# Reading a nanobody interface on a SnoaL-like protein

A glutamate on one helix of the target, a SnoaL-like domain-containing protein from Pelagibacterium, meets both CDR1 and CDR2 of the starting nanobody. Nearby, CDR3 runs along the target's first strand.

Target sequence: MKTKITLSGECGNSPKNAFAEKVAVAVLTSDAEMLTQTLTGDCVVAFPDGREARGVEAALAAIAELGAAPEALTITHAITHGRVGAVNGTLVRAGKSVGFAFFLDFKNAKADSIAAIRLYRD

Starting nanobody: QVQLVESGGGLVQAGGSLRLSCAASGFTLSNATTHWYRQAPGKEREWVAAILSRGSRTHYADSVKGRFTISRDNAKNTVYLQMNSLKPEDTAVYYCNVGGWESPDEYYNYWGQGTQVTVSS

The two are predicted to dock like this:
Amino acid sequence: MKTKITLSGECGNSPKNAFAEKVAVAVLTSDAEMLTQTLTGDCVVAFPDGREARGVEAALAAIAELGAAPEALTITHAITHGRVGAVNGTLVRAGKSVGFAFFLDFKNAKADSIAAIRLYRD
Amino acid sequence: QVQLVESGGGLVQAGGSLRLSCAASGFTLSNATTHWYRQAPGKEREWVAAILSRGSRTHYADSVKGRFTISRDNAKNTVYLQMNSLKPEDTAVYYCNVGGWESPDEYYNYWGQGTQVTVSS
């Protein structure tokens, strides 16, 4: 199955906004390559059902267990300020469109690593 | 057409070993991350292990770390899961899965049909 991905198109010259967008895509597609390079060793990922995963391997496991990849994934907005990023959009799963949002905590002011992710989903 | 075929499952006593294979056709496994998942009856699917496309970097679920080893043979286009010190709680259908980018806006996610592993006490 292929996930059709539509990016926001709004990043301008903001590498940090683009990075936040890529992280959200990586979570929703279970992109272990990107996530392994991006998550800090002590990262925390929180899910809508109240589960938390601590550390890269636990995070990969919990993200992979979110279920089948969506049919389509559309990013609407990706914004960042300081050490915080937010990304929202919609995904299509089993023919149903569902909204989502991420809040991201960067390890530092550079867009190179993620210390925390909190996923919200309709 | 992409196909993933798992094999090597079977019945084994606790403490034993099995080696699972995931052979791919229509797709080059070295271009993507390959995962192993498992699902026991009445349970949700559980992630087991991953091998990344480059550098053969591997990751494992805590429940299997130190007992299971994922590896890839690029010449045979096959990923393996070596399962040692098997326990009854490892009983499940084991699935291989590949994920990766086909183009800048398409991410693919293919599954095999699964192979049954049964560990008796």

Nothing here is measured: all structures and binding effects are computed. Numbering is sequential along each chain, with no antibody scheme. Each mutant is built from and compared with the working design, the best so far.

## R54I+N109H

Problem: Binder Arg54 in CDR2 grazes target Glu33. Binder Asn109 in CDR3 pairs backbones with target Met1 and rests against Ala69. What happens with isoleucine and histidine in their places?

Solution: The mutant is predicted to bind far better and becomes the working design. Ile54 brushes target Glu33 and Gln37. His109 keeps the Met1 pairing and trades Ala69 for a hydrogen bond to target Thr29's backbone. That bond may help, but the swaps cannot be judged separately here.

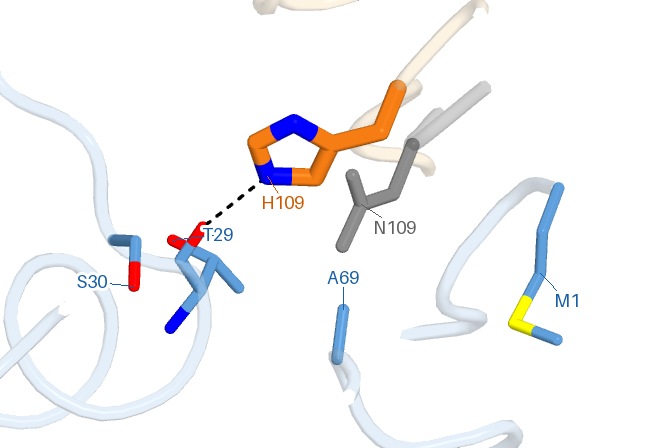
N109H near target Met1, Thr29 and Ala69, with the old side chain gray, the new one orange and target residues blue. Only one of the repeated predictions is pictured each time, with dashes for its possible hydrogen bonds; the discussion ignores those that don't recur across predictions.

## E106T

Problem: Binder Glu106 in CDR3 only skims target Lys2 and Thr3. How does a shorter, neutral threonine fare?

Solution: The predicted effect is positive, and the swap is kept. Thr106 packs against target Lys2. Threonine's branched side chain favors extended backbones, which may suit a loop lying along a strand.

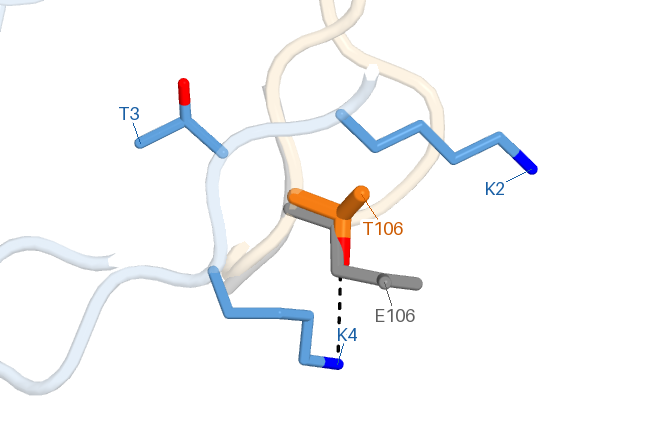
E106T beside target Lys2, Thr3 and Lys4.

## T33N

Problem: Binder Thr33 in CDR1 hydrogen-bonds to target Glu33. What does asparagine, also polar, do here?

Solution: It is predicted to bind far more weakly, so threonine stays. Asn33 makes only glancing contact with target Asp31, Ala32 and Glu33, and binder Ser53 loses its backbone bond to Glu33. The longer amide probably fits poorly and disturbs its neighbors.

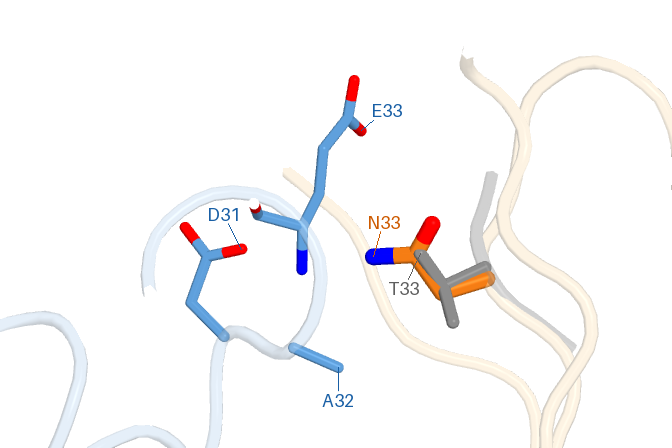
T33N beside target Asp31, Ala32 and Glu33.

## H59N

Problem: Binder His59 in CDR2 lies against target Thr36, Glu57 and Leu60, and hydrogen-bonds to Glu57. What follows from a swap to asparagine?

Solution: The predicted effect is strongly negative, and histidine remains. Asn59 scarcely reaches Glu57 and Leu60, while binder Tyr37, Trp47 and Leu52 each lose some packing. The ring seems to fill space that the smaller amide cannot.

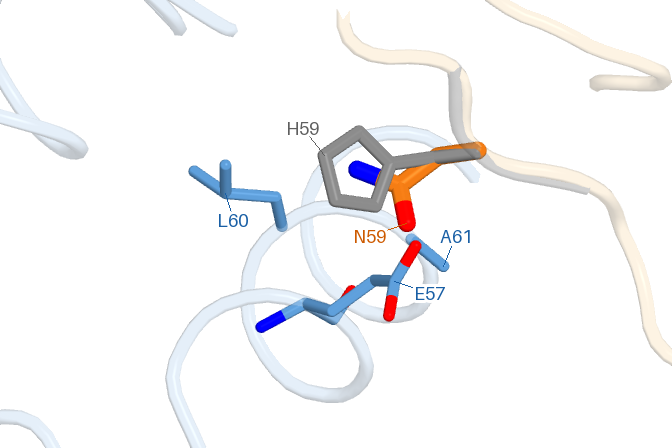
H59N near target Glu57, Leu60 and Ala61, with the old binder laid onto the new pose.

## Y108T

Problem: Binder Tyr108 in CDR3 lightly touches target Met1 and Lys2. How does threonine compare?

Solution: This mutant is predicted to bind worse and is set aside. Thr108 packs against target Lys2, while binder Trp47 loses contact with target Leu60. With small gains elsewhere too, the contacts offer no clear explanation.

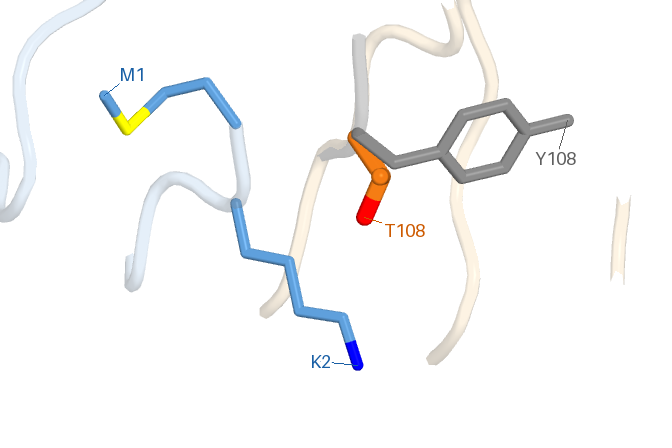
Y108T beside target Met1 and Lys2.

## I54V+H109N

Problem: Binder Ile54 brushes target Glu33 and Gln37, and binder His109 bonds to the backbones of target Met1 and Thr29. What if the first shrinks to valine and the second returns to asparagine?

Solution: The pair is predicted to bind far worse, and neither swap is kept. Val54 makes the same light contacts, while Asn109 holds Met1 but lacks the Thr29 bond. That loss plausibly contributes, though valine may share the cost.

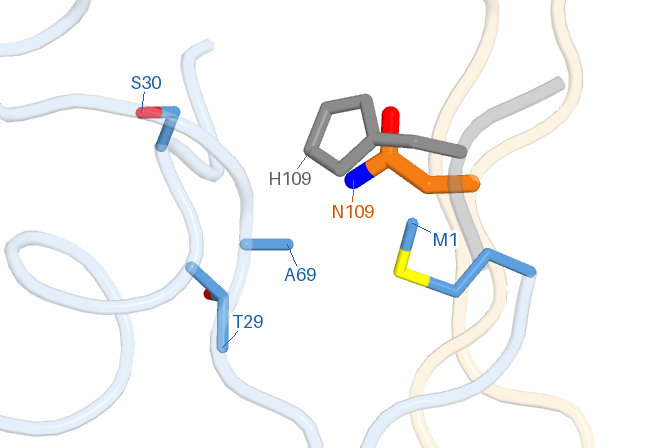
H109N near target Met1, Thr29 and Ser30.

## T33S

Problem: Binder Thr33 offers a hydrogen bond to target Glu33. What changes with serine, which has the hydroxyl without the methyl?

Solution: Predicted binding is about the same, and the working design keeps threonine. Ser33 lies against Glu33 and forms a backbone hydrogen bond with it, so a smaller residue appears to be tolerated.

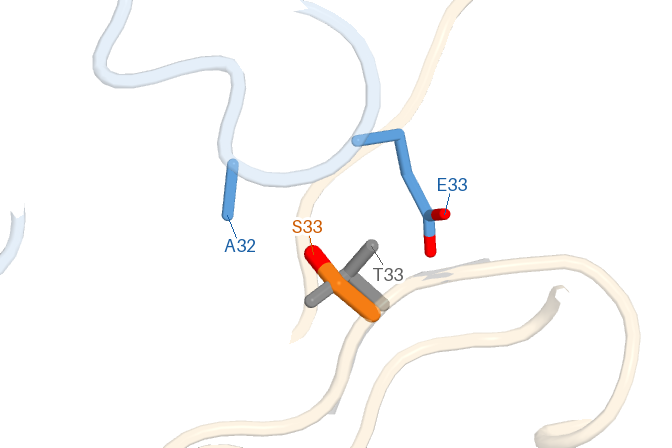
T33S beside target Ala32 and Glu33.

## T33V

Problem: Valine has the shape of binder Thr33, but its side chain cannot form the hydrogen bond to target Glu33. What is the effect of this swap?

Solution: The mutant is predicted to bind more tightly and becomes the working design. Binder Val33 and Ile54 both pack against target Glu33, and binder Trp47 gains contact with target Glu65. Taken with serine and asparagine, this suggests that compact fit matters more here than a polar group.

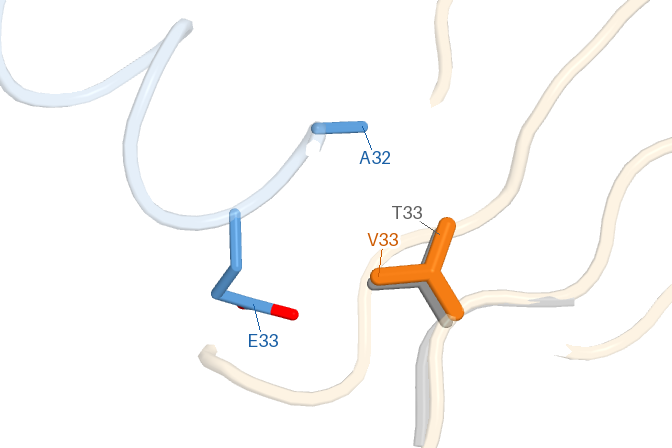
T33V beside target Ala32 and Glu33.

## A32G

Problem: Binder Ala32 in CDR1 has no lasting contact with the target. Does replacing it with flexible glycine matter?

Solution: The predicted effect is neutral, and alanine stays. Gly32 makes no steady contact either, which probably explains why so little changes.

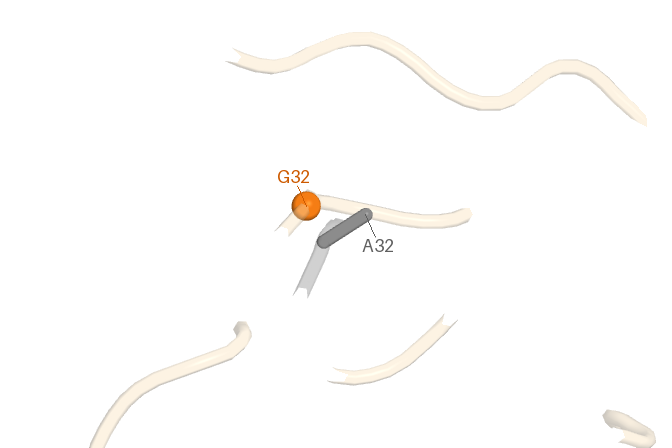
A32G, with no target residue close enough to draw.

## E102V+Y108D

Problem: Binder Glu102 in CDR3 packs against target Lys2 and forms a salt bridge with it, while binder Tyr108 grazes target Met1 and Lys2. What happens when valine and aspartate move the negative charge from 102 to 108?

Solution: The mutant is predicted to bind much more weakly and is dropped. Asp108 takes up packing and a salt bridge with Lys2 and bonds to its backbone, but Val102 loses steady contact. Binder Tyr60 also loses its bond to target Glu57. The two salt bridges may not be interchangeable, although either swap could be responsible.

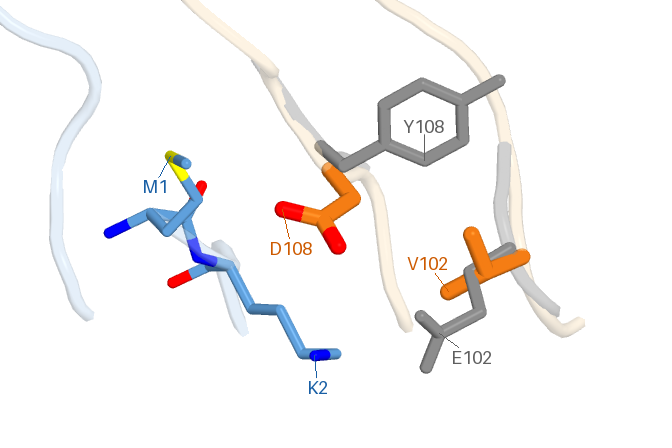
E102V+Y108D near target Met1 and Lys2.

## S53D

Problem: Binder Ser53 in CDR2 hydrogen-bonds to target Glu33 through both backbone and side chain. How does aspartate behave there?

Solution: The predicted effect is large and negative, so serine is retained. Asp53 keeps the backbone bond but loses the other, and places a carboxylate next to Glu33. Repulsion probably compounds the lost bond.

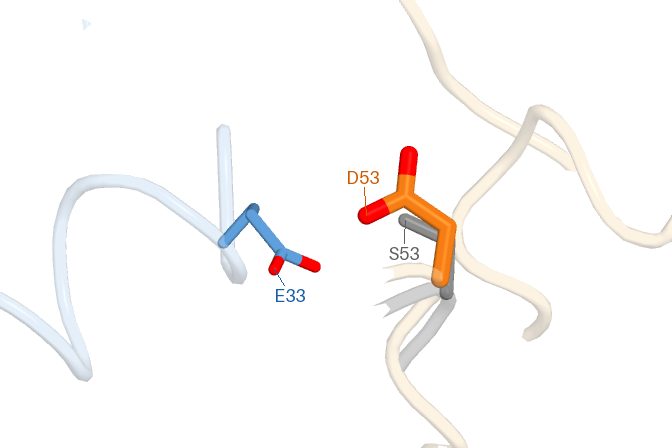
S53D beside target Glu33.

## H109N

Problem: Binder His109 links the backbones of target Met1 and Thr29. What does asparagine do as the only swap?

Solution: It is predicted to bind more weakly, and histidine stays. Asn109 pairs with Met1 and rests on target Ala69, without the Thr29 bond. This isolates a benefit of histidine, likely its reach to that backbone.

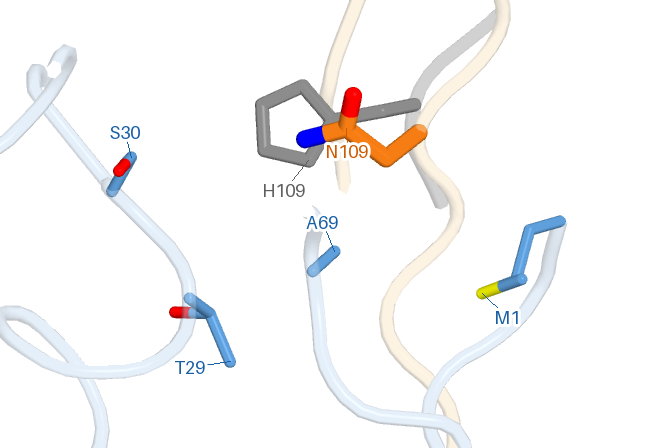
H109N near target Met1, Thr29 and Ala69.

## Y107R

Problem: Binder Tyr107 in CDR3 pairs backbones with target Thr3 and lies against Thr29 and Asp31. How does a positive arginine fare near that aspartate?

Solution: The mutant is predicted to bind far worse and is discarded. Its modelled placement is too uncertain to read contacts from. A flexible, charged chain may be a poor substitute for the ring's packing.

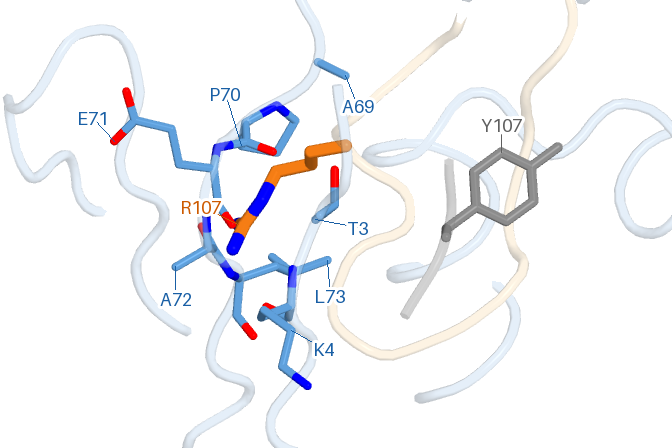
Y107R laid onto the earlier design's pose, near target Thr3, Lys4 and Glu71.

## E102V+D105L

Problem: In the binder's CDR3, Glu102 forms a salt bridge with target Lys2, while Asp105 forms one with target Lys4 and pairs backbones with Ile5. What do hydrophobic valine and leucine bring?

Solution: The predicted effect is strongly negative, and both acids remain. Val102 hardly touches Lys2, while Leu105 keeps the Ile5 pairing and reaches target Leu7. The new packing probably cannot repay the lost salt bridges, though each swap's share is unknown.

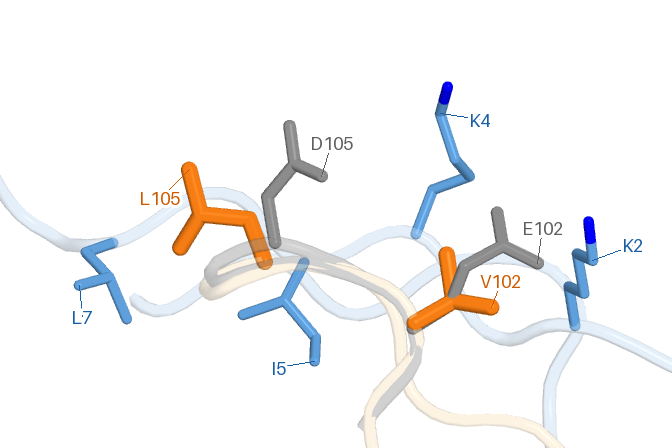
E102V+D105L near target Lys2, Lys4, Ile5 and Leu7.

## Y107D

Problem: Binder Tyr107 rests on target Thr29 and Asp31, with its backbone bonded to Thr3. What about a short, negative aspartate?

Solution: This mutant is predicted to bind much worse, so tyrosine stays. No reliable pose emerges. Since both charges fare badly, losing the aromatic ring is a likelier cause than the sign of the charge.

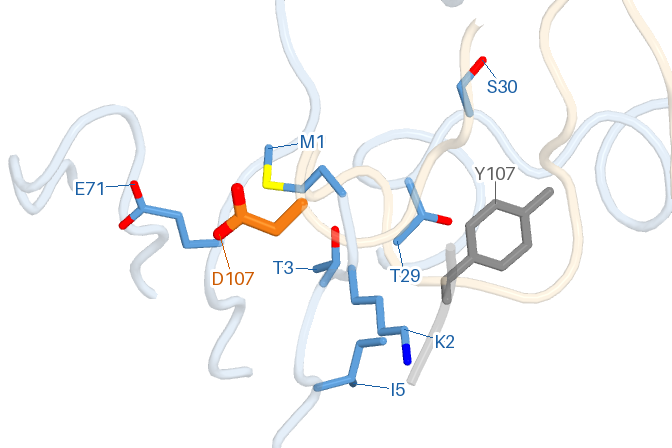
Y107D laid onto the earlier design's pose, near target Thr3, Ile5 and Thr29.

## L52Y

Problem: Binder Leu52 in CDR2 sits against target Ala32 and Thr36. What does a larger, aromatic tyrosine do on this helix?

Solution: It is predicted to bind far more weakly, and leucine is kept. The complex cannot be modelled with confidence, so crowding by the ring is only a possible explanation.

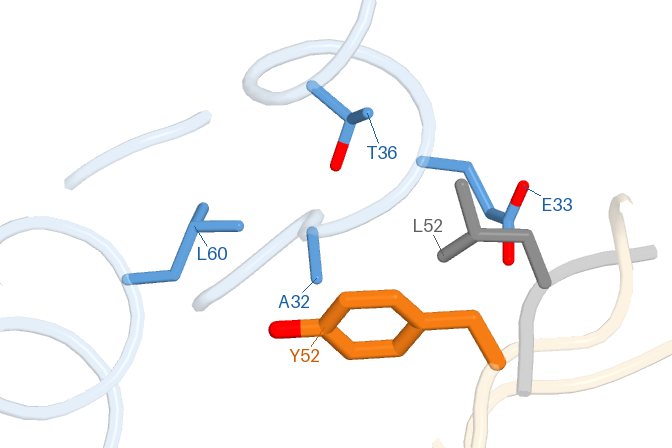
L52Y near target Ala32, Glu33, Thr36 and Leu60.

## N31D+I54V

Problem: Binder Asn31 in CDR1 has no steady target contact. Binder Ile54 now packs against target Glu33 and bonds to it through the backbone. How do aspartate and valine compare?

Solution: Predicted binding is essentially unchanged, and the working design stands. Binder Asp31 makes no lasting contact, and Val54 preserves both interactions. Valine thus seems tolerable, although I54V+H109N was tested before T33V and is not directly comparable.

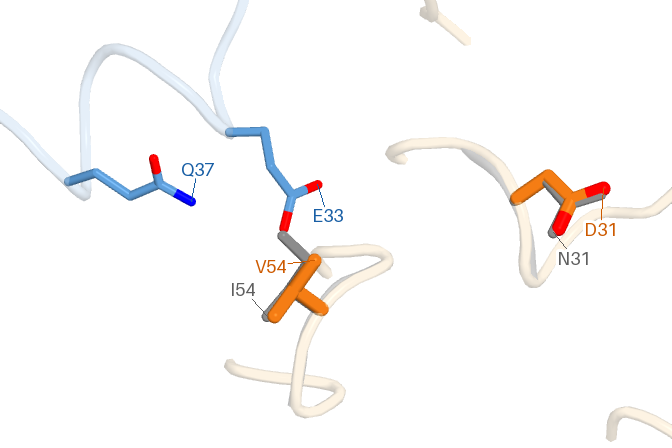
N31D+I54V, with target Glu33 and Gln37.

## The resulting design and what the target wants

The best design carries T33V+R54I+E106T+N109H. It is predicted to bind far better than the starting nanobody, with a confidently modelled interface.

Final nanobody: QVQLVESGGGLVQAGGSLRLSCAASGFTLSNAVTHWYRQAPGKEREWVAAILSIGSRTHYADSVKGRFTISRDNAKNTVYLQMNSLKPEDTAVYYCNVGGWESPDTYYHYWGQGTQVTVSS

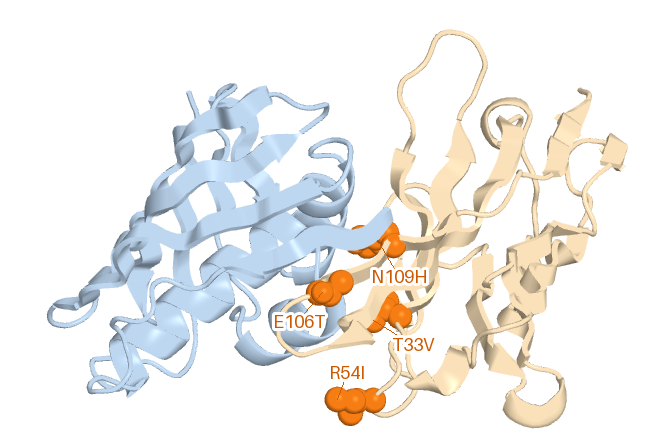
The final complex, with the target pale blue, the binder pale orange and side chains that differ from the start as orange spheres.

Around target Glu33, the predictions favor compact, uncharged binder residues: valine at 33, serine at 53 for hydrogen bonding, and isoleucine or perhaps valine at 54. Binder Leu52 and His59 cover the adjoining helical surface. Framework residues Tyr37, Trp47, Tyr60 and Lys65 also contact the target, but their alternatives are untested.

Along the target's first strand, the predictions favor backbone pairing through binder positions 105, 107 and 109, with threonine at 106, tyrosines at 107 and 108, and histidine at 109 reaching target Thr29. Binder acids at 102 and 105 appear to suit target Lys2 and Lys4, though that evidence comes only from double swaps.

The predictions argue against an acid at binder position 53, asparagine at 33, 59 or 109, bulky tyrosine at 52, and either charge in place of the ring at 107.